# Recognition of a plant SCP domain by a helical minibinder

The target is an SCP domain-containing protein from a flowering plant (Mesangiospermae), and the sequence shown may be only one domain of it. The site addressed here is built mostly from loops.

Target sequence: MAHKTHAQNSPQDFLDAHNSARAQVGVGPMSWDDTVAAYAQNYASQRQGDCQLVHSRGPYGENLYGGGTTSTFTAVDAVKTWVDESQYYDYNSNTCANEAPYGCLHYTQVVWRDSVQLGCARVVCSTGGVFIICSYNPKGNIVGQRPY

Starting design, a minibinder of 71 residues: MLKKMLKLLKKMIKEFEKETGEPATYDDLEFLKEQVRKALNIKDDNLMDEFSKLVMKEIAESESFEDFLNS

The predicted pose of the binder on its target:
């Protein structure tokens, strides 16, 4: 339990939120990885000027969150938004019910069993909003495979 | 036109997996669908939506992703 719960964007905040969701479906926990996190930080810095939610196309799985002009969104807010997509995930068919741009693929990456290293970063953009990225190693969301 | 787009996408996925040595993810699939749009100079958003639905339907109906790619 973190002793600083307000405006918290630490590695442990990202990790605890992920591992809470993974525990809900019986998937083992992730651990933080400094190399994956350095990648995420470098990419977040590149996006700080425009805050566009554009995937980096790098070697890791990837969830993005942010945009707009609100700089108060945190690690927990991002992960909650991703995990809330579980309401759209149909395990039996391995499909997303929500066909809007948000799908359920943020959720399936969070709970992707074989993704075991996590690294995330948060920047406040020049636009006034935030850009949050989490990177996952190995990549999840492999076409045709189940998250768990 | 959808058949042409699908054939090209399957080719691109196979080349992608050969070049990278790794299985394609859904993020890769989205990127490659955009490459099909660009390669064929498609401007019709409705056609791209139909394409996306066809791709997901055919993946879901295939016995495996490999069967999808080779169909």
């Amino acid at each position: 339990m973190a002793h600083k719960t307000h405006a918290q964007n630490s590695p442990q905040d990202f990790l605890d939120a992920h591992n809470s969701a993974r525990a809900q479906v019986g998937v083992g926990p992730m651990s933080w990885d400094d190399t994956v996190a350095a990648y995420a930080q470098n990419y977040a810095s590149q996006r700080q000027g425009d805050c566009q939610l554009v995937h980096s196309r790098g070697p890791y799985g990837e969830n993005l969150y942010g945009g707009g002009t609100t700089s108060t969104f945190t690690a927990v807010d991002a992960v909650k938004t991703w995990v809330d997509e579980s309401q759209y995930y149909d395990y039996n068919s391995n499909t997303c019910a929500n066909e809007a741009p948000y799908g359920c693929l943020h959720y399936t990456q969070v709970v992707w069993r074989d993704s075991v290293q996590l690294g995330c970063a948060r920047v406040v953009c020049s636009t006034g909003g935030v850009f949050i990225i989490c990177s996952y190693n190995p990549k999840g969301n492999i076409v045709g495979q189940r998250p768990y | 036109m959808l058949k042409k787009m699908l054939k090209l996408l399957k080719k691109m996925i196979k080349e992608f997996e050969k070049e990278t040595g790794e299985p394609a993810t859904y993020d890769d699939l989205e990127f490659l669908k955009e490459q099909v749009r660009k390669a064929l100079n498609i401007k019709d958003d409705n056609l791209m939506d139909e394409f996306s639905k066809l791709v997901m339907k055919e993946i879901a109906e295939s016995e495996s992703f490999e069967d999808f790619l080779n169909s």

On the target, the loop from K139 to G144 offers exposed backbone and the hydrophobic side chains of I142 and V143. P101, Y102 and L105 add a largely nonpolar patch, while H55, R57 and E62 form a polar one.

All structures and binding outcomes described here are computed, and none comes from an experiment. Each variant is built from, and compared with, the best design so far, called the reference. Substitutions are always in the binder.

## 1. E22D and F31E

In the starting design, loop residue E22 grazes target K139, and F31 in helix 2 rests against target R57. The main point about this pair is that it weakens the predicted interaction, so the starting design remains the reference.

D22 has no steady contact. E31 forms a salt bridge with R57, but binder D28 loses its own. The likely explanation is that one bridge merely replaces another while aromatic packing is sacrificed, although E22D may contribute.

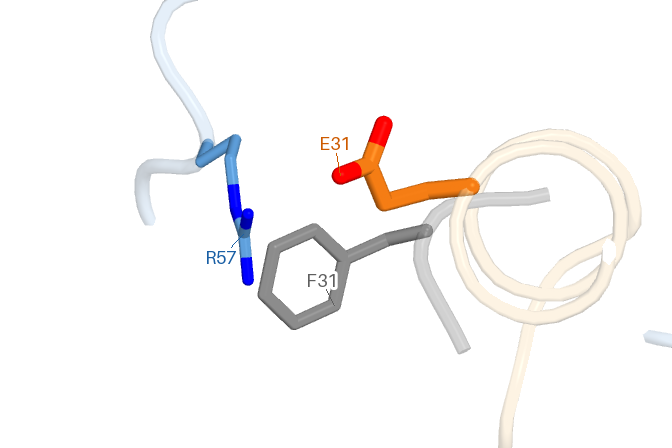
F31E beside target R57, with the old side chain gray, the new one orange and the target blue. Here and below, any dashes link polar atoms that lie close in one sampled model; the discussion ignores those that don't recur across predictions.

## 2. E15K and D27E

E15 in helix 1 makes no steady target contact, and D27 in helix 2 only skims target H55, R57 and E62. The expectation from modelling is that these substitutions strengthen binding. Both are carried into the new reference.

K15 stays off the target, while E27 packs against H55 despite lying near the like charge of E62. Its extra methylene plausibly supplies reach that aspartate lacks, but the two substitutions are not tested separately.

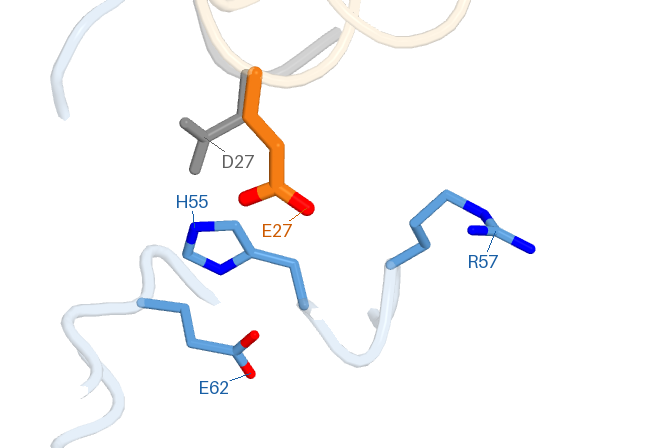
D27E with target H55, R57 and E62.

## 3. E27K and K33N

Both positions lie in helix 2, where E27 meets target H55 and K33 brushes target Y102. Once these substitutions are made, the binder is predicted to grip more loosely than the reference, and they are dropped.

K27 still touches H55 and removes the like-charge pairing with target E62, while N33 gains a hydrogen bond to Y102. These apparently favorable contacts do not explain the loss, though a lysine may be unwelcome near target R57.

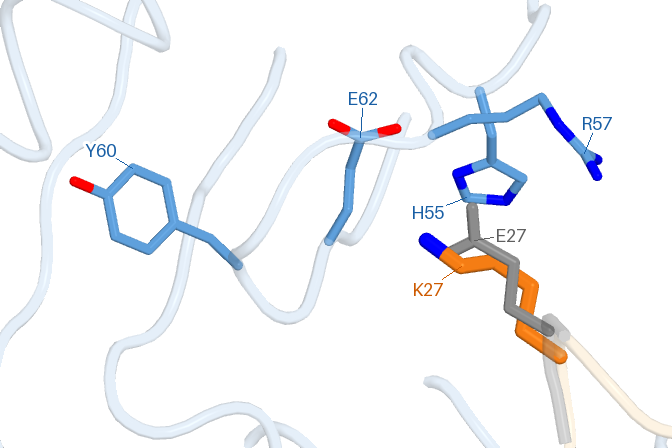
E27K with target H55, R57, Y60 and E62.

## 4. M56A and E63K

M56 in helix 3 lies against target P101, and loop residue E63 has no steady partner on the target. With both substitutions present, the modelled hold stays about the same, and the reference is unchanged.

A56 touches both P101 and Y102 of the target, while K63 remains uninvolved. A methyl group seems sufficient to meet this patch.

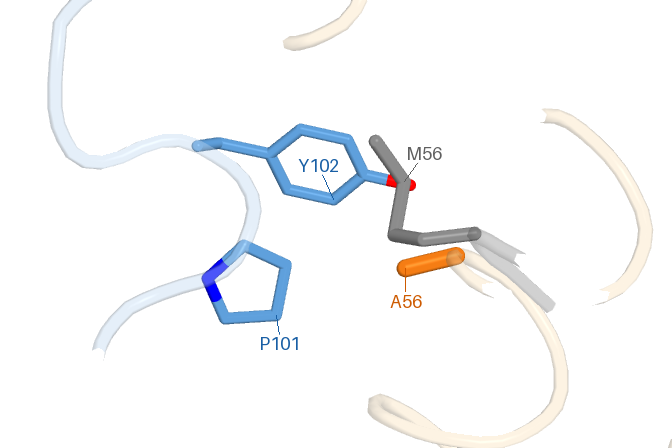
M56A with target P101 and Y102.

## 5. T25I and F65Y

Loop residue T25 sits against target K139, N141 and I142, and F65 in helix 4 covers target V143. After these substitutions, the binder shows a loss in predicted affinity, and neither is kept.

Both new side chains retain those partners, and binder Y26 and L29 gain packing on the same loop, so the contacts offer no clear cause. Removing a hydroxyl beside polar residues, or adding one beside valine, could be costly.

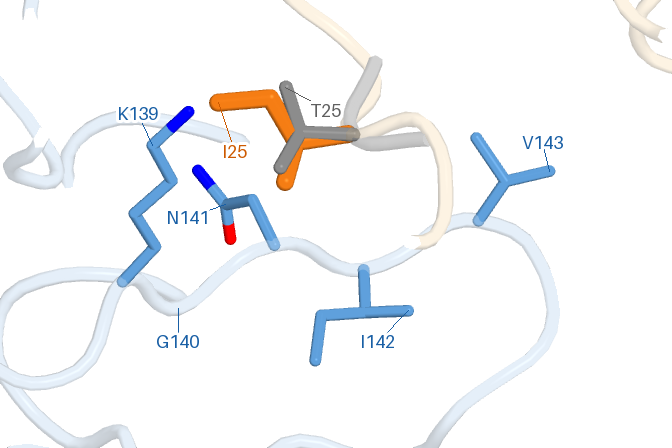
T25I beside the target loop from K139 to V143.

## 6. M12L and E58Q

Neither M12 in helix 1 nor E58 in helix 3 steadily touches the target. In the prediction, this is probably a neutral change, and the reference stands.

L12 and Q58 also stay out of the interface, consistent with mild substitutions that the fold tolerates.

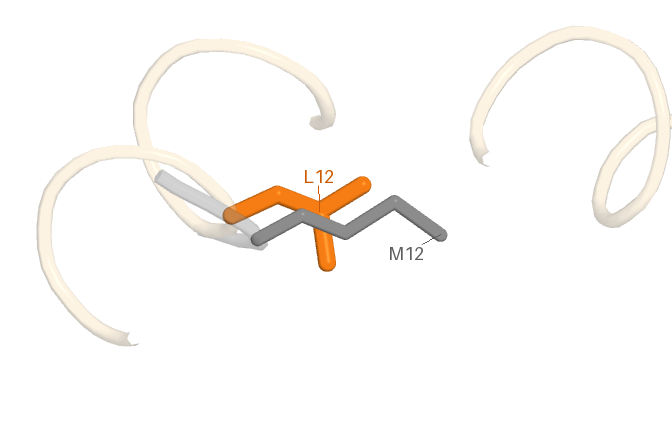
M12L, with no target residue close enough to be drawn.

## 7. E27Q and E30N

In helix 2, E27 contacts target H55, while E30 both packs against target Y102 and hydrogen-bonds to it. What matters about this pair is that it weakens the computed interaction. It is set aside.

Both amides preserve the packing, but N30 lacks the hydrogen bond. A shorter, neutral side chain may be a poorer partner for tyrosine. As in variant 3, removing the charge beside target E62 brings no net benefit.

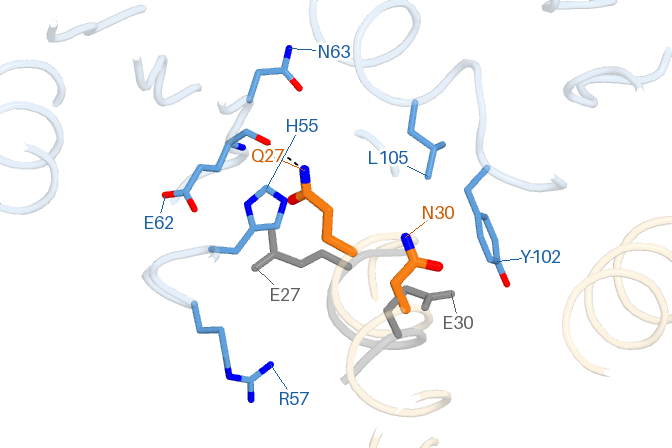
E27Q and E30N with target residues including H55, R57, E62 and Y102.

## 8. Y26H and F65L

Y26 in helix 2 nestles among target Y102, L105, N141 and V143, and hydrogen-bonds to the backbone of N141 and G144. Binder F65 also touches V143. The modelling suggests that these substitutions leave binding about unchanged, so the reference stays.

H26 keeps L105, V143 and the backbone bond to N141, and L65 still reaches V143. These shared contacts may be the important ones, with the G144 bond dispensable.

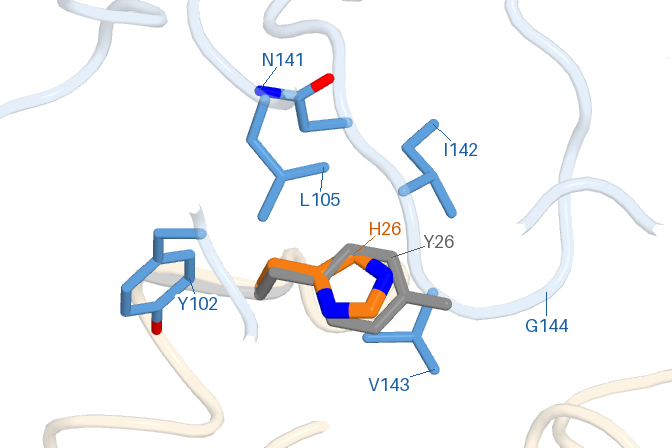
Y26H with target Y102, L105 and N141 to G144.

## 9. Y26R, E27D and F31M

Along helix 2, Y26 spans target Y102, L105 and the V143 loop, E27 meets target H55, and F31 meets target R57. Once all three are replaced, the predicted grip is far looser, and the variant is discarded.

R26 retains much of the tyrosine's packing, but D27 and M31 make only glancing contacts, and binder T25 loses target K139 and I142. The large loss probably reflects several neighboring contacts loosening together.

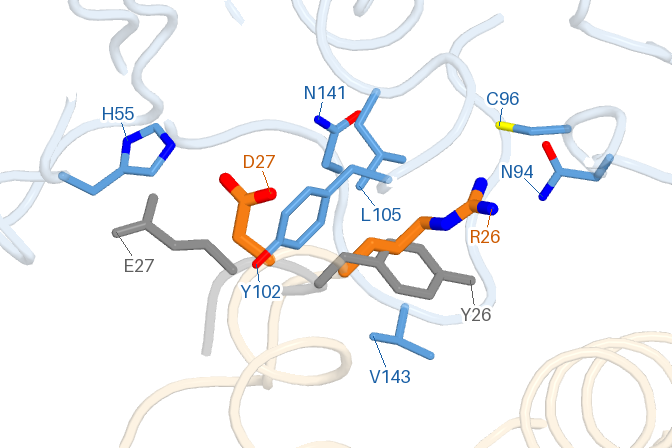
Y26R and E27D with target residues including H55, Y102, L105, N141 and V143.

## 10. A24R, E30K and F65R

Loop residue A24 pairs its backbone with that of target V143, F65 packs against the same valine, and E30 bonds to target Y102. With these substitutions present, the modelled hold loosens greatly. None is retained.

R24 preserves the backbone bond, K30 loses the bond to Y102, and R65 trades packing for a hydrogen bond to the V143 backbone. Binder F31 also leaves target R57. Added positive charge around a hydrophobic contact may cost more than a new salt bridge, from binder E22 to target K139, repays.

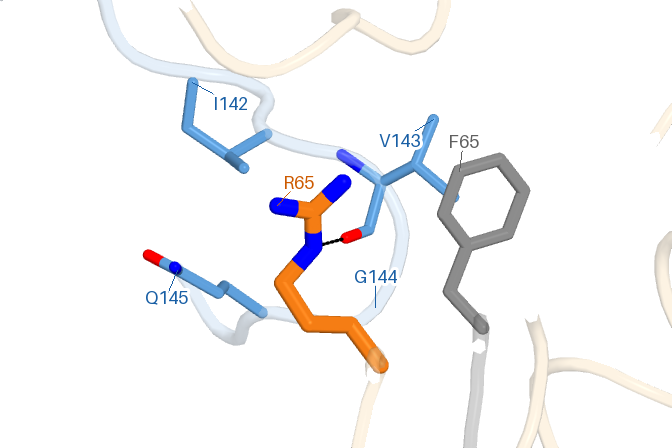
F65R with target I142, V143, G144 and Q145.

## 11. E30Y and I59Y

E30 engages target Y102, and I59 in helix 3 presses on target V143. After both become tyrosine, computed affinity falls below that of the reference, which is kept.

Y30 has no steady contact. Y59 still touches V143, but binder Y26 loses its bond to target G144. Since variant 8 tolerates losing that bond, the missing Y102 contact or crowding at position 59 seems the likelier cause.

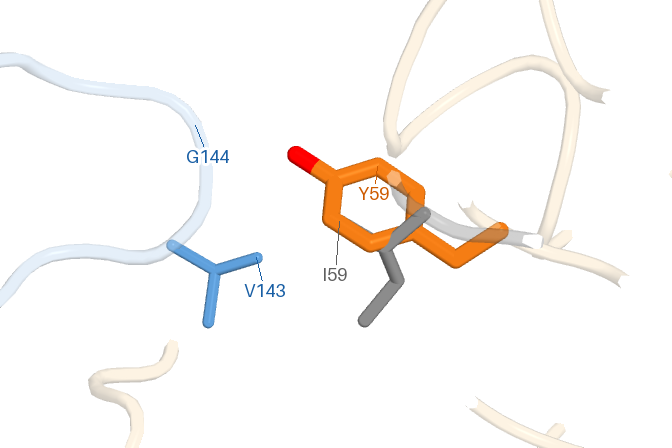
I59Y with target V143 and G144.

## 12. E27H, E30S and M56L

E27, E30 and M56 contact target H55, Y102 and P101, respectively. The prediction marks this variant as probably a worse binder, and it goes no further.

H27 keeps its contact, and L56 reaches both P101 and Y102, but S30 disengages. Every replacement of E30 so far loses the hydrogen bond and accompanies a decline. This suggests a role for glutamate in this reference, though it is never changed alone.

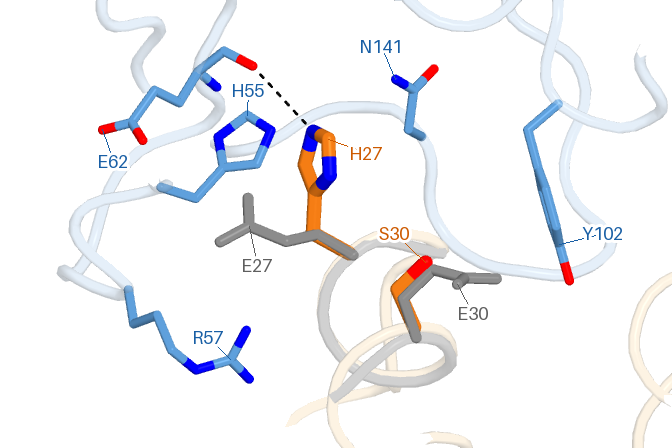
E27H and E30S with target H55, R57, E62, Y102 and N141.

## 13. T25N, M56I and F65L

T25 lies along target K139, N141 and I142, with M56 on target P101 and F65 on target V143. The essential result is a weaker predicted interaction, leaving the reference in place.

N25 bonds to the backbone of target G140 but packs only against I142. I56 and L65 keep their partners. Because F65L is tolerated in variant 8, suspicion falls on the loss of threonine's fit or on the branched isoleucine at 56.

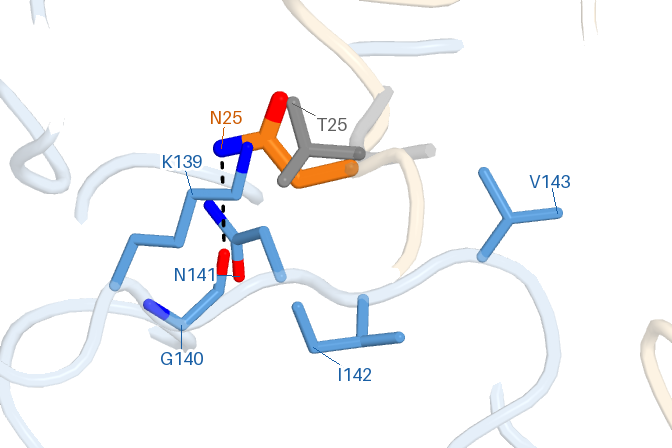
T25N beside target residues K139 to V143.

## 14. T25D, L29G and F31D

T25 touches the target loop around N141, L29 in helix 2 grazes target Y102 and V143, and F31 covers target R57. The computed expectation is that these substitutions weaken binding severely, and they are rejected.

The binder can no longer be placed reliably, so new contacts cannot be assigned. Glycine may destabilize helix 2, while the aspartates put charge where packing had been.

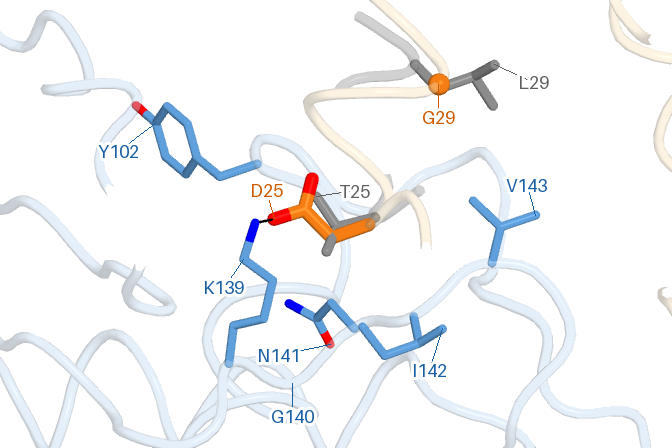
T25D and L29G with target Y102 and K139 to V143.

## 15. A24Y and I59W

A24 and I59 converge on target V143, through a backbone bond and side-chain packing, respectively. Once both are enlarged, the binder is predicted to grip far more loosely, so the reference remains.

No dependable bound arrangement emerges. Two bulky rings could obstruct the close approach that backbone pairing requires, or disturb the binder's own packing.

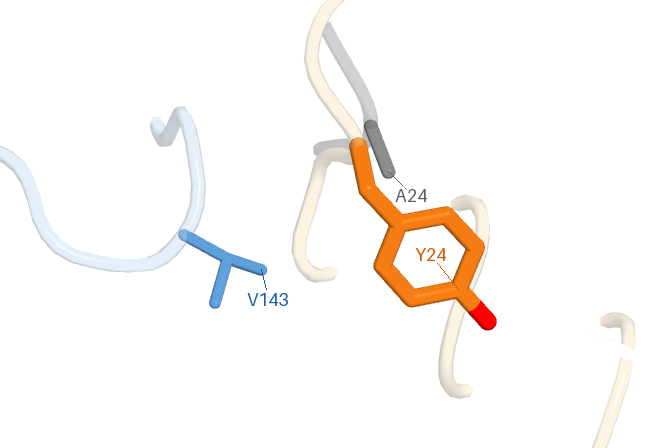
A24Y with target V143.

## 16. L29E and M56G

L29 lies just within reach of target Y102 and V143, and M56 rests on target P101. With this pair present, the predicted hold loosens, and neither substitution is adopted.

E29 only brushes V143, and G56 has no steady contact. Glycine lacks the methyl group that lets alanine meet P101, and it favors helices less. A carboxylate in the nonpolar surroundings of position 29 may also hurt.

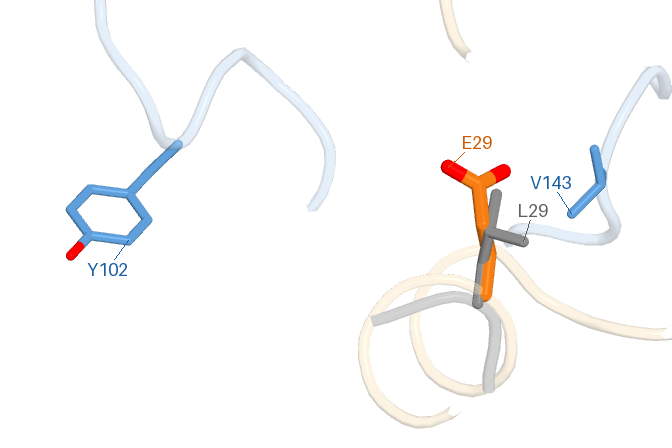
L29E with target Y102 and V143.

## 17. K33I, M56A and E63K

K33 lightly touches target Y102, M56 meets target P101, and E63 has no steady contact. After these substitutions, the binder shows a large gain in predicted affinity. All three enter the new reference.

I33 still only grazes Y102, A56 packs against P101 and Y102, and K63 remains uninvolved. In helix 3, S52 gains a backbone hydrogen bond to Y102 and K53 settles against P101. Binder Y26 gives up its packing against target N141 and its bond to G144.

This design differs from neutral variant 4 only by K33I, so isoleucine makes the difference in this background. Its slight contact cannot explain the gain directly. It may alter packing between the binder's helices, letting helix 3 use the room left by alanine.

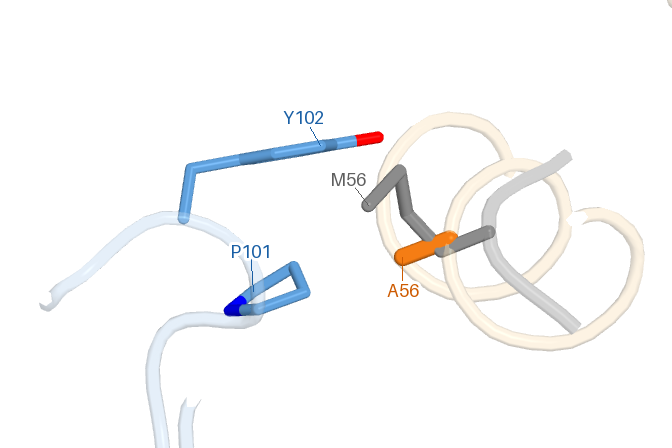
M56A against target P101 and Y102.

## The resulting design

The best design overall is variant 17, which carries E15K, D27E, K33I, M56A and E63K. It is predicted to bind far better than the starting design, and its interface is modelled with confidence.

Final sequence: MLKKMLKLLKKMIKKFEKETGEPATYEDLEFLIEQVRKALNIKDDNLMDEFSKLVAKEIAESKSFEDFLNS

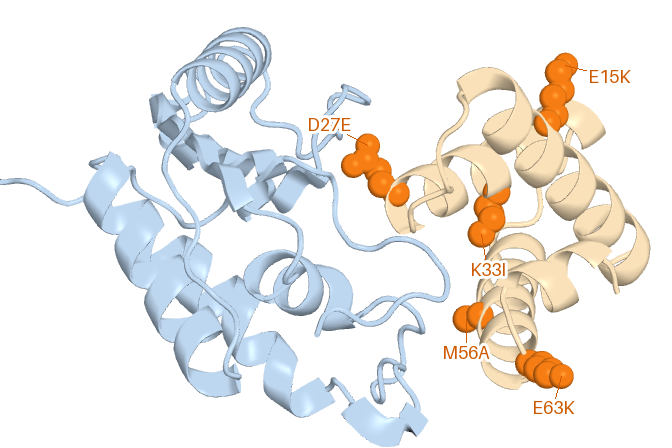
The whole final complex, with the target pale blue, the binder pale orange and side chains that differ from the start as orange spheres.

## What this target wants from a binder

The predictions favor backbone pairing of binder A24 and Y26 with target V143 and N141, surrounded by close packing. On the binder, that means P23 against target I142, a small residue at 24, threonine at 25, an aromatic ring at 26, isoleucine at 59 and a nonpolar side chain at 65. Histidine at 26 and leucine at 65 are tolerated together.

Facing target H55 and R57, they favor glutamate at 27, aspartate at 28 and phenylalanine at 31. Near target P101 and Y102, the best combination is isoleucine at 33 with alanine at 56, where binder S52 and K53 join the interface. Glutamate at 30 seems worth retaining, although it is not among the final design's steady contacts.

The predictions disfavor variants with bulky rings at 24 and 59, new charges around target V143, glycine in the contacting helices, or replacement of binder F31. These warnings rest on combined substitutions, so individual blame is uncertain. A new hydrogen bond or salt bridge is no guarantee of better predicted binding, especially when packing is lost along the way.